# Substitutions in a nanobody designed against a Nocardia cupin

The target is a cupin domain-containing protein from Nocardia puris.

Target sequence: MAAPRRGSAHVCAWRLTVAPGREPDAPHVLDRDEIFMVVAGRLDVCGRVLEAGESAVIPAGEPIAVGNPGDEPAVAHVVIAAGFEATMADGSTMSPPWAR

Starting nanobody, numbered sequentially along the chain: EVQLQASGGGFVQPGGSLRLSCAASGYIDDLITIGWFRQAPGKEREFVSAILWMDSDYTYYADSVKGRFTISRDNSKNTVYLQMNSLRAEDTATYYCAPGSWLNFYDNVKSYKYWGQGTQVTVSS

Predicted starting complex, target first:
């Protein structure tokens, strides 16, 4: 998808597939706003269930956990500013390499 | 609830090759890193290699195996492989694969859960 290493200097975008029935992991926090645009199935983003065609913005600093309460795969496009960092529930930080 | 099963271990001479398989039962999604770890008798489980399911270009290796081991995945078979070349006596161990979170540290054993049975690799003359 899109990232600085793939020619998008300022924006990351990728396709996210989430297994049927996936329960959310421990929440993490991003230092950028993250946009979810659901293409198929049902996606639970921070307790809000999005259907195909729906979108949500999770503001920087707010906890994020993703799941799928449905019985089919959920597919979303995700967009976020490049160079973001994630803070895990234990306070450790990570900058995902695919997003740089 | 992905469950992973390691297989393909065996007895091999030094310098030989072996390919391990990590087969999933259930749907693997993009929120998973698949990690290989190994444990020799009397030692702690140590990181060997990992692959991001979302983008198989993101592969990770312990320094002790870099250049000798290659991790890969087969999208059509829900399976991750560990190709082990130039095997040495110190590679003798039980090898395990397990799912980890795509955003956690890929080489940290605590980031991985649902360990199945391992597969024994023995490298000896």
């Amino acid at each position: 998808m899109a990232a600085p290493r793939r020619g998008s200097a300022h924006v990351c975008a990728w396709r996210l597939t989430v297994a049927p029935g996936r329960e959310p992991d421990a929440p993490h926090v991003l230092d950028r706003d993250e946009i979810f645009m659901v293409v198929a199935g049902r996606l639970d983003v921070c307790g809000r269930v999005l259907e195909a065609g729906e979108s949500a913005v999770i503001p920087a600093g707010e906890p994020i956990a993703v799941g799928n309460p449905g019985d089919e795969p959920a597919v979303a496009h995700v967009v976020i500013a490049a160079g973001f960092e994630a803070t895990m529930a234990d306070g450790s930080t990570m900058s995902p390499p695919w997003a740089r | 609830e992905v469950q992973l099963q390691a297989s393909g271990g065996g007895f091999v001479q030094p310098g030989g090759s072996l390919r391990l398989s990590c087969a999933a039962s259930g749907y693997i999604d993009d929120l998973i890193t698949i990690g290989w770890f190994r444990q020799a008798p009397g030692k702690e489980r140590e990181f060997v290699s990992a692959i991001l399911w979302m983008d198989s270009d993101y592969t990770y290796y312990a320094d002790s195996v870099k250049g000798r081991f290659t991790i890969s995945r087969d999208n059509s078979k829900n399976t991750v492989y560990l190709q082990m070349n130039s095997l040495r006596a110190e590679d003798t161990a039980t090898y395990y694969c397990a799912p980890g979170s795509w955003l956690n540290f890929y080489d940290n054993v605590k980031s991985y859960k649902y360990w199945g049975q391992g597969t024994q690799v023995t490298v000896s003359s």

The structures and binding effects described here are a model's presumably reasonable guesses, and none was measured.

## Candidate 1: Leu103→Lys

The binder's Leu103, in CDR3, rested against target His28, Met88 and Trp98. For binding to the target, lysine was predicted to be detrimental. The model could no longer place the nanobody reliably, perhaps because a charge sits poorly among these largely nonpolar groups.

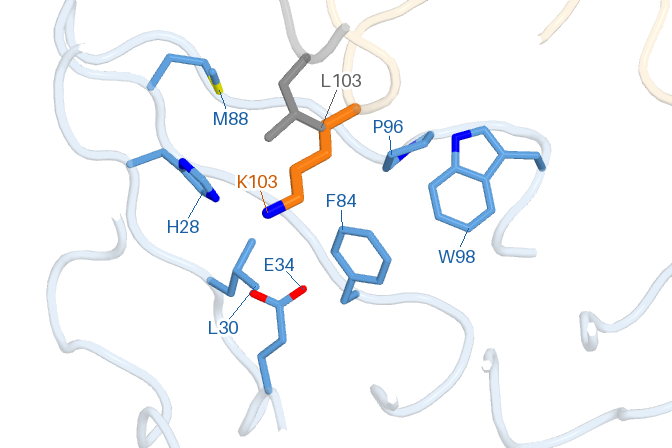
Leu103→Lys near target His28, Met88 and Trp98, with the old side chain gray, the new one orange and target residues blue. Throughout, dashed lines are the polar contacts of just the one model drawn; the discussion ignores those that don't recur across predictions.

## Candidate 2: Leu103→Ala

The same leucine was trimmed to alanine. For this binder, the substitution was computed to be roughly binding-neutral, and it was not kept. Ala103 touched only target Met88, but binder Trp102 picked up His28, Met88 and Met94, possibly compensating. Binder Asp30 lost a hydrogen bond to target Thr17, and binder Asp55 and Asp57 lost their salt bridges to Arg6.

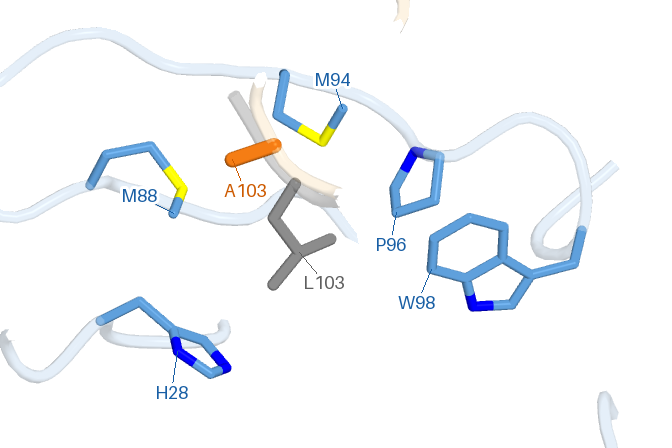
Leu103→Ala beside target His28, Met88 and Trp98.

## Candidate 3: Asp30→Trp, Leu31→Gly, Trp102→Ile

In CDR1, Asp30 hydrogen-bonded to target Thr17, including backbone to backbone, while Leu31 lay against Leu16, Val18 and Arg22. Binder Trp102 met target Trp14 and Trp98. The substitutions seemed to leave predicted affinity much lower. No dependable binding mode emerged, and with both polar and nonpolar contacts disturbed, the cause could not be isolated.

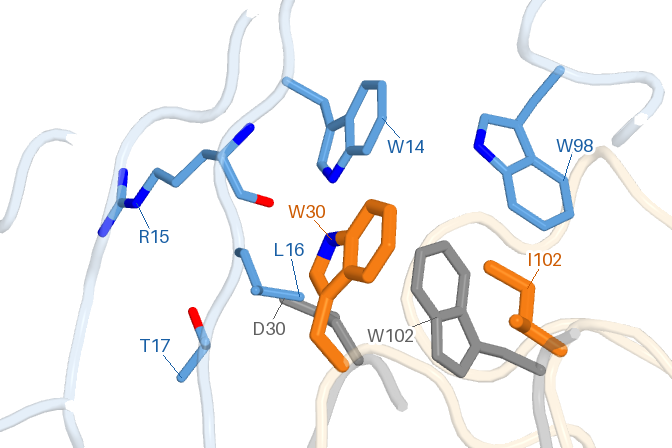
Asp30→Trp and Trp102→Ile, overlaid on the earlier pose near target Trp14, Thr17 and Trp98.

## Candidate 4: Asp29→Ile, Asp55→Gln, Tyr58→Ile

Binder Asp29 paired with target Arg22 and the backbone of Ala19. In CDR2, Asp55 paired with target Arg6, and Tyr58 leaned on Arg5, Pro97 and Trp98. The variant's modelled binding fell far below the running best, still the starting design. Its placement was uncertain; removing acids that faced arginines may have contributed.

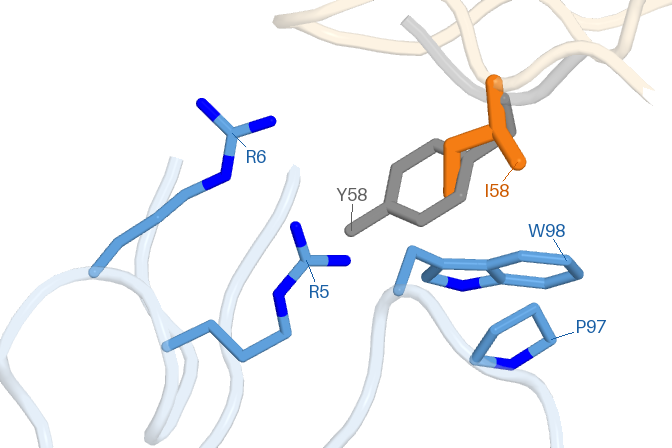
Tyr58→Ile, overlaid on the earlier pose near target Arg5, Pro97 and Trp98.

## Candidate 5: Ile32→Asp

Ile32, in CDR1, only grazed target Arg22. Aspartate was predicted to be strongly detrimental. The complex became ill-defined, which so marginal a contact does not explain. A nearby arginine was evidently no guarantee that an acid would fit.

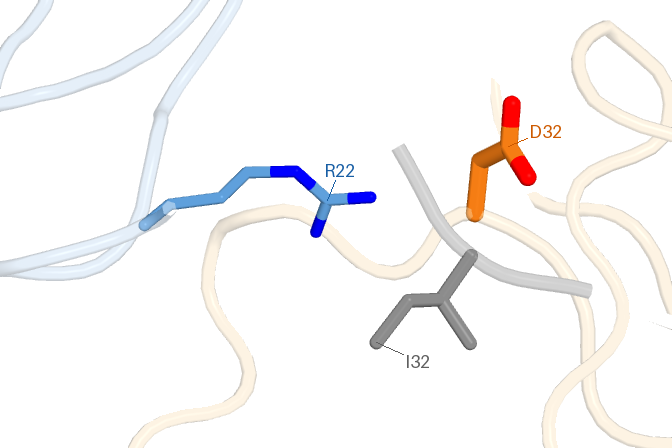
Ile32→Asp, overlaid on the earlier pose beside target Arg22.

## Candidate 6: Leu31→Ile, Leu103→Gln

Binder Leu31 covered target Leu16, Val18 and Arg22, while Leu103 met His28, Met88 and Trp98. Together, the substitutions greatly hindered predicted binding. The model found no convincing arrangement. Branching closer to the backbone at 31, or polarity at 103, could have been responsible.

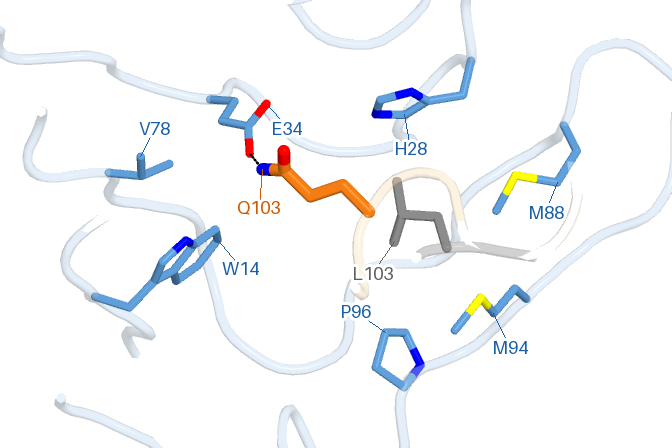
Leu103→Gln near target His28, Met88 and Met94.

## Candidate 7: Met54→Tyr

Met54, in CDR2, contacted target Trp14 and Trp98. Tyrosine appeared to leave computed affinity far lower. The docking was unreliable, possibly because a rigid ring cannot follow the tryptophan surfaces as flexible methionine can.

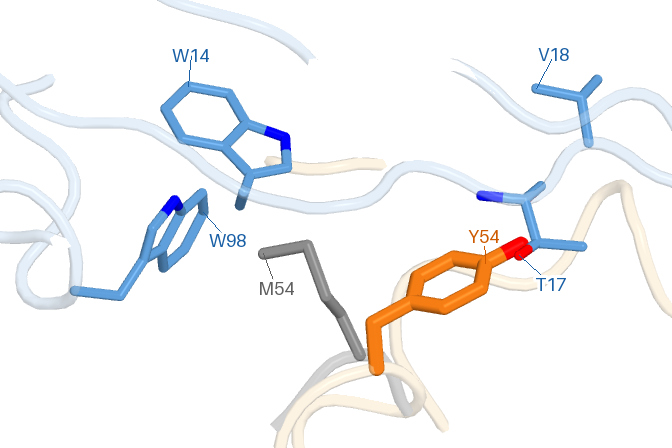
Met54→Tyr, overlaid on the earlier pose near target Trp14 and Trp98.

## Candidate 8: Asp30→His, Tyr58→Gln, Asn104→Glu

Binder Asp30 hydrogen-bonded to target Thr17, Tyr58 touched Arg5, Pro97 and Trp98, and CDR3's Asn104 brushed Met94. This variant underperformed the running best in predicted binding. Its position was unresolved. Disrupted bonding to Thr17 was one possible reason, though any of the substitutions could have mattered.

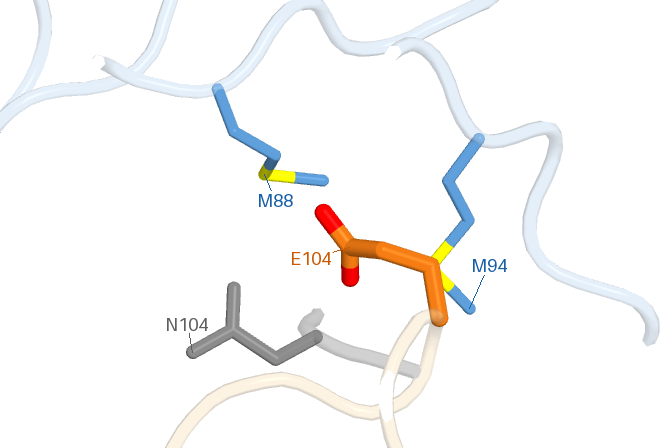
Asn104→Glu, overlaid on the earlier pose near target Met88 and Met94.

## Candidate 9: Asp29→Trp, Ile32→Arg, Trp102→Gly

Binder Asp29 formed a salt bridge with target Arg22, which Ile32 skimmed, and Trp102 lay against Trp14 and Trp98. The combination was computed to be highly detrimental to binding. No trustworthy complex resulted. Losing an acid and adding a positive charge near Arg22 could be unfavorable, as could stripping the ring from 102.

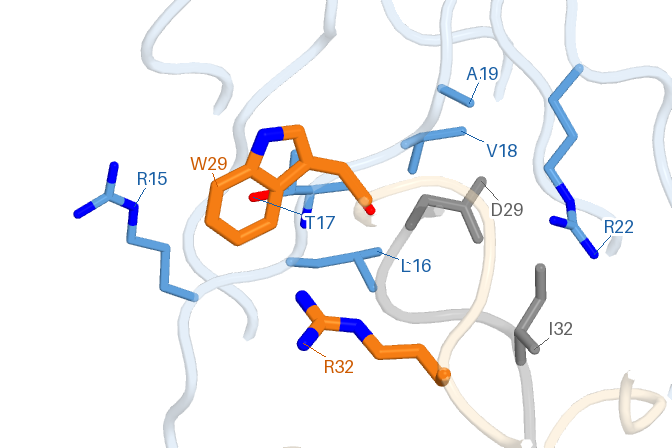
Asp29→Trp and Ile32→Arg, overlaid on the earlier pose near target Val18, Ala19 and Arg22.

## Candidate 10: Tyr27→Trp

Tyr27, in CDR1, nestled against target Thr17, Ala19, Pro20 and Pro73. Tryptophan hindered modelled binding severely. The nanobody had no secure placement, suggesting that the larger ring system fitted this proline-lined patch poorly.

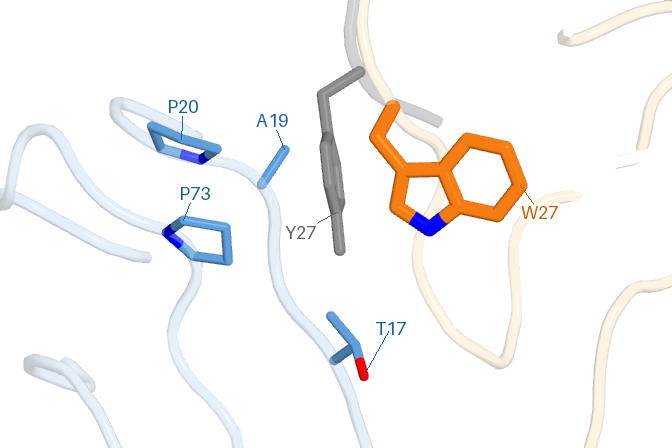
Tyr27→Trp, overlaid on the earlier pose by target Thr17, Ala19, Pro20 and Pro73.

## Candidate 11: Asp29→Trp, Asp55→Glu, Phe105→Gln

Binder Asp29 and Asp55 paired with target Arg22 and Arg6 respectively, and CDR3's Phe105 touched Ser92. These substitutions left predicted affinity much lower, with the binding mode in doubt. Every variant lacking Asp29 had fared badly, although each carried other changes too.

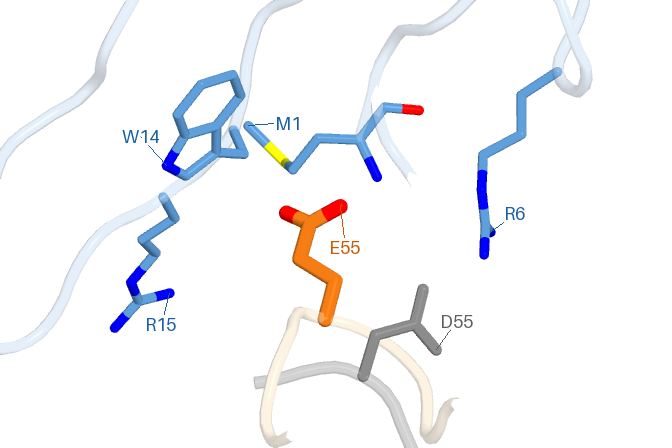
Asp55→Glu, overlaid on the earlier pose near target Arg6.

## Candidate 12: Met54→Leu

Binder Met54, against target Trp14 and Trp98, became leucine. The variant's computed binding trailed the running best by a wide margin. It could not be docked with confidence. Taken with the tyrosine result, this suggested a need for methionine's slender, unbranched shape beyond hydrophobicity alone.

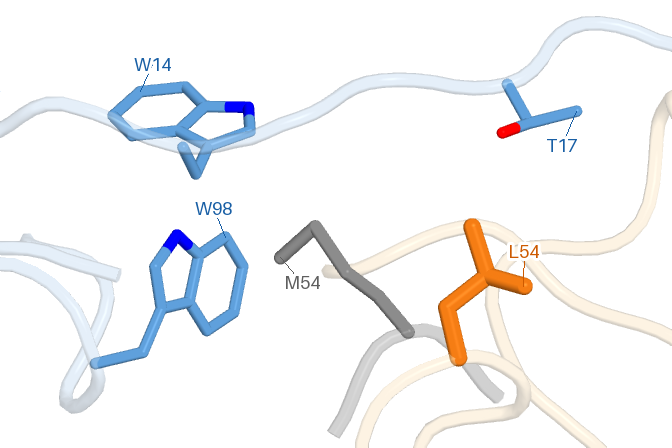
Met54→Leu, overlaid on the earlier pose near target Trp14 and Trp98.

## Candidate 13: Tyr27→Phe, Leu52→His

Binder Tyr27 sat against target Thr17, Ala19, Pro20 and Pro73, and CDR2's Leu52 against Trp98. The pair was predicted to be very detrimental, and the interface was left undefined. Tyr27's hydroxyl had no evident hydrogen-bond partner on the target, so polarity beside Trp98 was a plausible but unproven cause.

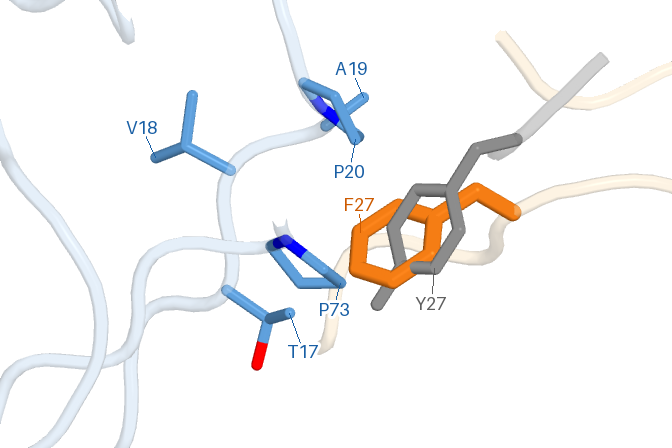
Tyr27→Phe by target Thr17, Ala19, Pro20 and Pro73.

## Candidate 14: Tyr58→Thr, Asn104→Ser

Binder Tyr58 rested on target Arg5, Pro97 and Trp98, while Asn104 scarcely reached Met94. The substitutions helped predicted binding, and this became the running best. Thr58 only brushed Arg5 and Trp98, Ser104 stayed marginal at Met94, and binder Asp55 gained a salt bridge to target Arg5. The smaller residue at 58 may have made room for that pairing, but neither substitution was tested alone.

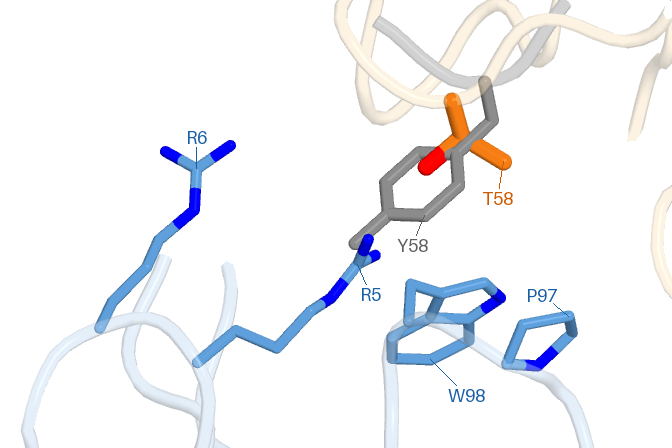
Tyr58→Thr near target Arg5, Arg6, Pro97 and Trp98.

## Candidate 15: Ile32→Thr, Leu103→Trp, Phe105→Gly

In the new running best, Ile32 grazed target Arg22, Leu103 contacted His28, Ala86, Met94 and Pro96, and Phe105 skimmed Ser92 and Thr93. The substitutions appeared to leave modelled affinity higher, and all were carried forward.

Thr32 hydrogen-bonded to target Arg22, Trp103 lay against His28, Ala86, Met88 and Trp98, and Gly105 made no lasting contact. Binder Ser101 gained a hydrogen bond to target Asp25, Thr58 reached Pro97, and Trp102 reached Met94. Binder Asp55 and Asp57 lost their salt bridges to Arg6, and Asp55 its contact with Met1. The new hydrogen bonds and broad indole surface may together have outweighed those losses.

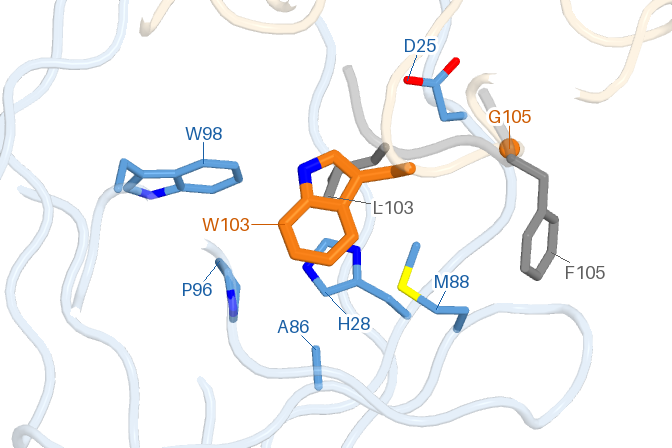
Leu103→Trp and Phe105→Gly near target His28, Ala86, Met88 and Trp98, with the old binder overlaid on the new pose.

## Candidate 16: Trp102→Phe

Binder Trp102 now spanned target Met88, Met94, Pro96, Pro97 and Trp98. The phenylalanine variant outperformed the running best in predicted binding and was kept. Phe102 retained only Met94 and Trp98, but binder Leu31 reached target Val66, Asp55 met Trp98, and Ser104 hydrogen-bonded to the backbone of Ala26. A smaller ring beside the binder's Trp103 may have let the loops settle more closely.

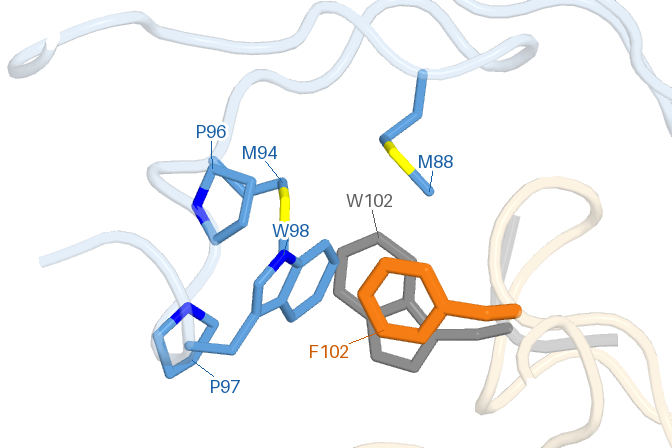
Trp102→Phe among target Met88, Met94, Pro96, Pro97 and Trp98.

## What this target wants from a binder

Candidate 16 was the best overall, carrying Ile32→Thr, Tyr58→Thr, Trp102→Phe, Leu103→Trp, Asn104→Ser and Phe105→Gly. Its predicted binding was far better than the start's, and its interface was confidently modelled.

Final sequence: EVQLQASGGGFVQPGGSLRLSCAASGYIDDLTTIGWFRQAPGKEREFVSAILWMDSDTTYYADSVKGRFTISRDNSKNTVYLQMNSLRAEDTATYYCAPGSFWSGYDNVKSYKYWGQGTQVTVSS

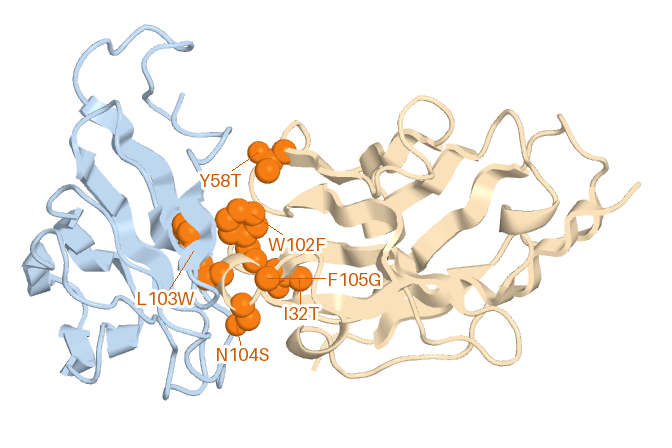
The final complex, with the target pale blue, the binder pale orange and side chains differing from the start as orange spheres.

The predictions favored a CDR1 fitted along the target's Leu16–Val18 strand and the following loop. That meant Tyr27 against target Pro20 and Pro73, Asp29 paired with Arg22, Asp30 bonded to Thr17, and Leu31 on nonpolar surface. At binder position 32, neutral threonine offered Arg22 a hydrogen bond.

Around target Trp98, they favored hydrophobic side chains of particular shapes: Leu52, flexible Met54, and aromatic Phe102 and Trp103. Small polar residues accompanied these, with Thr58 against target Pro97 and Ser101 and Ser104 bonding to Asp25 and Ala26. Binder Asp55 paired with target Arg6 in the final model, though that bridge came and went.

Single substitutions argued against lysine at binder position 103, aspartate at 32, tryptophan at 27, and tyrosine or leucine at 54. Replacing Asp29, Asp30 or Leu31 also looked unfavorable, but that evidence came only from combined changes.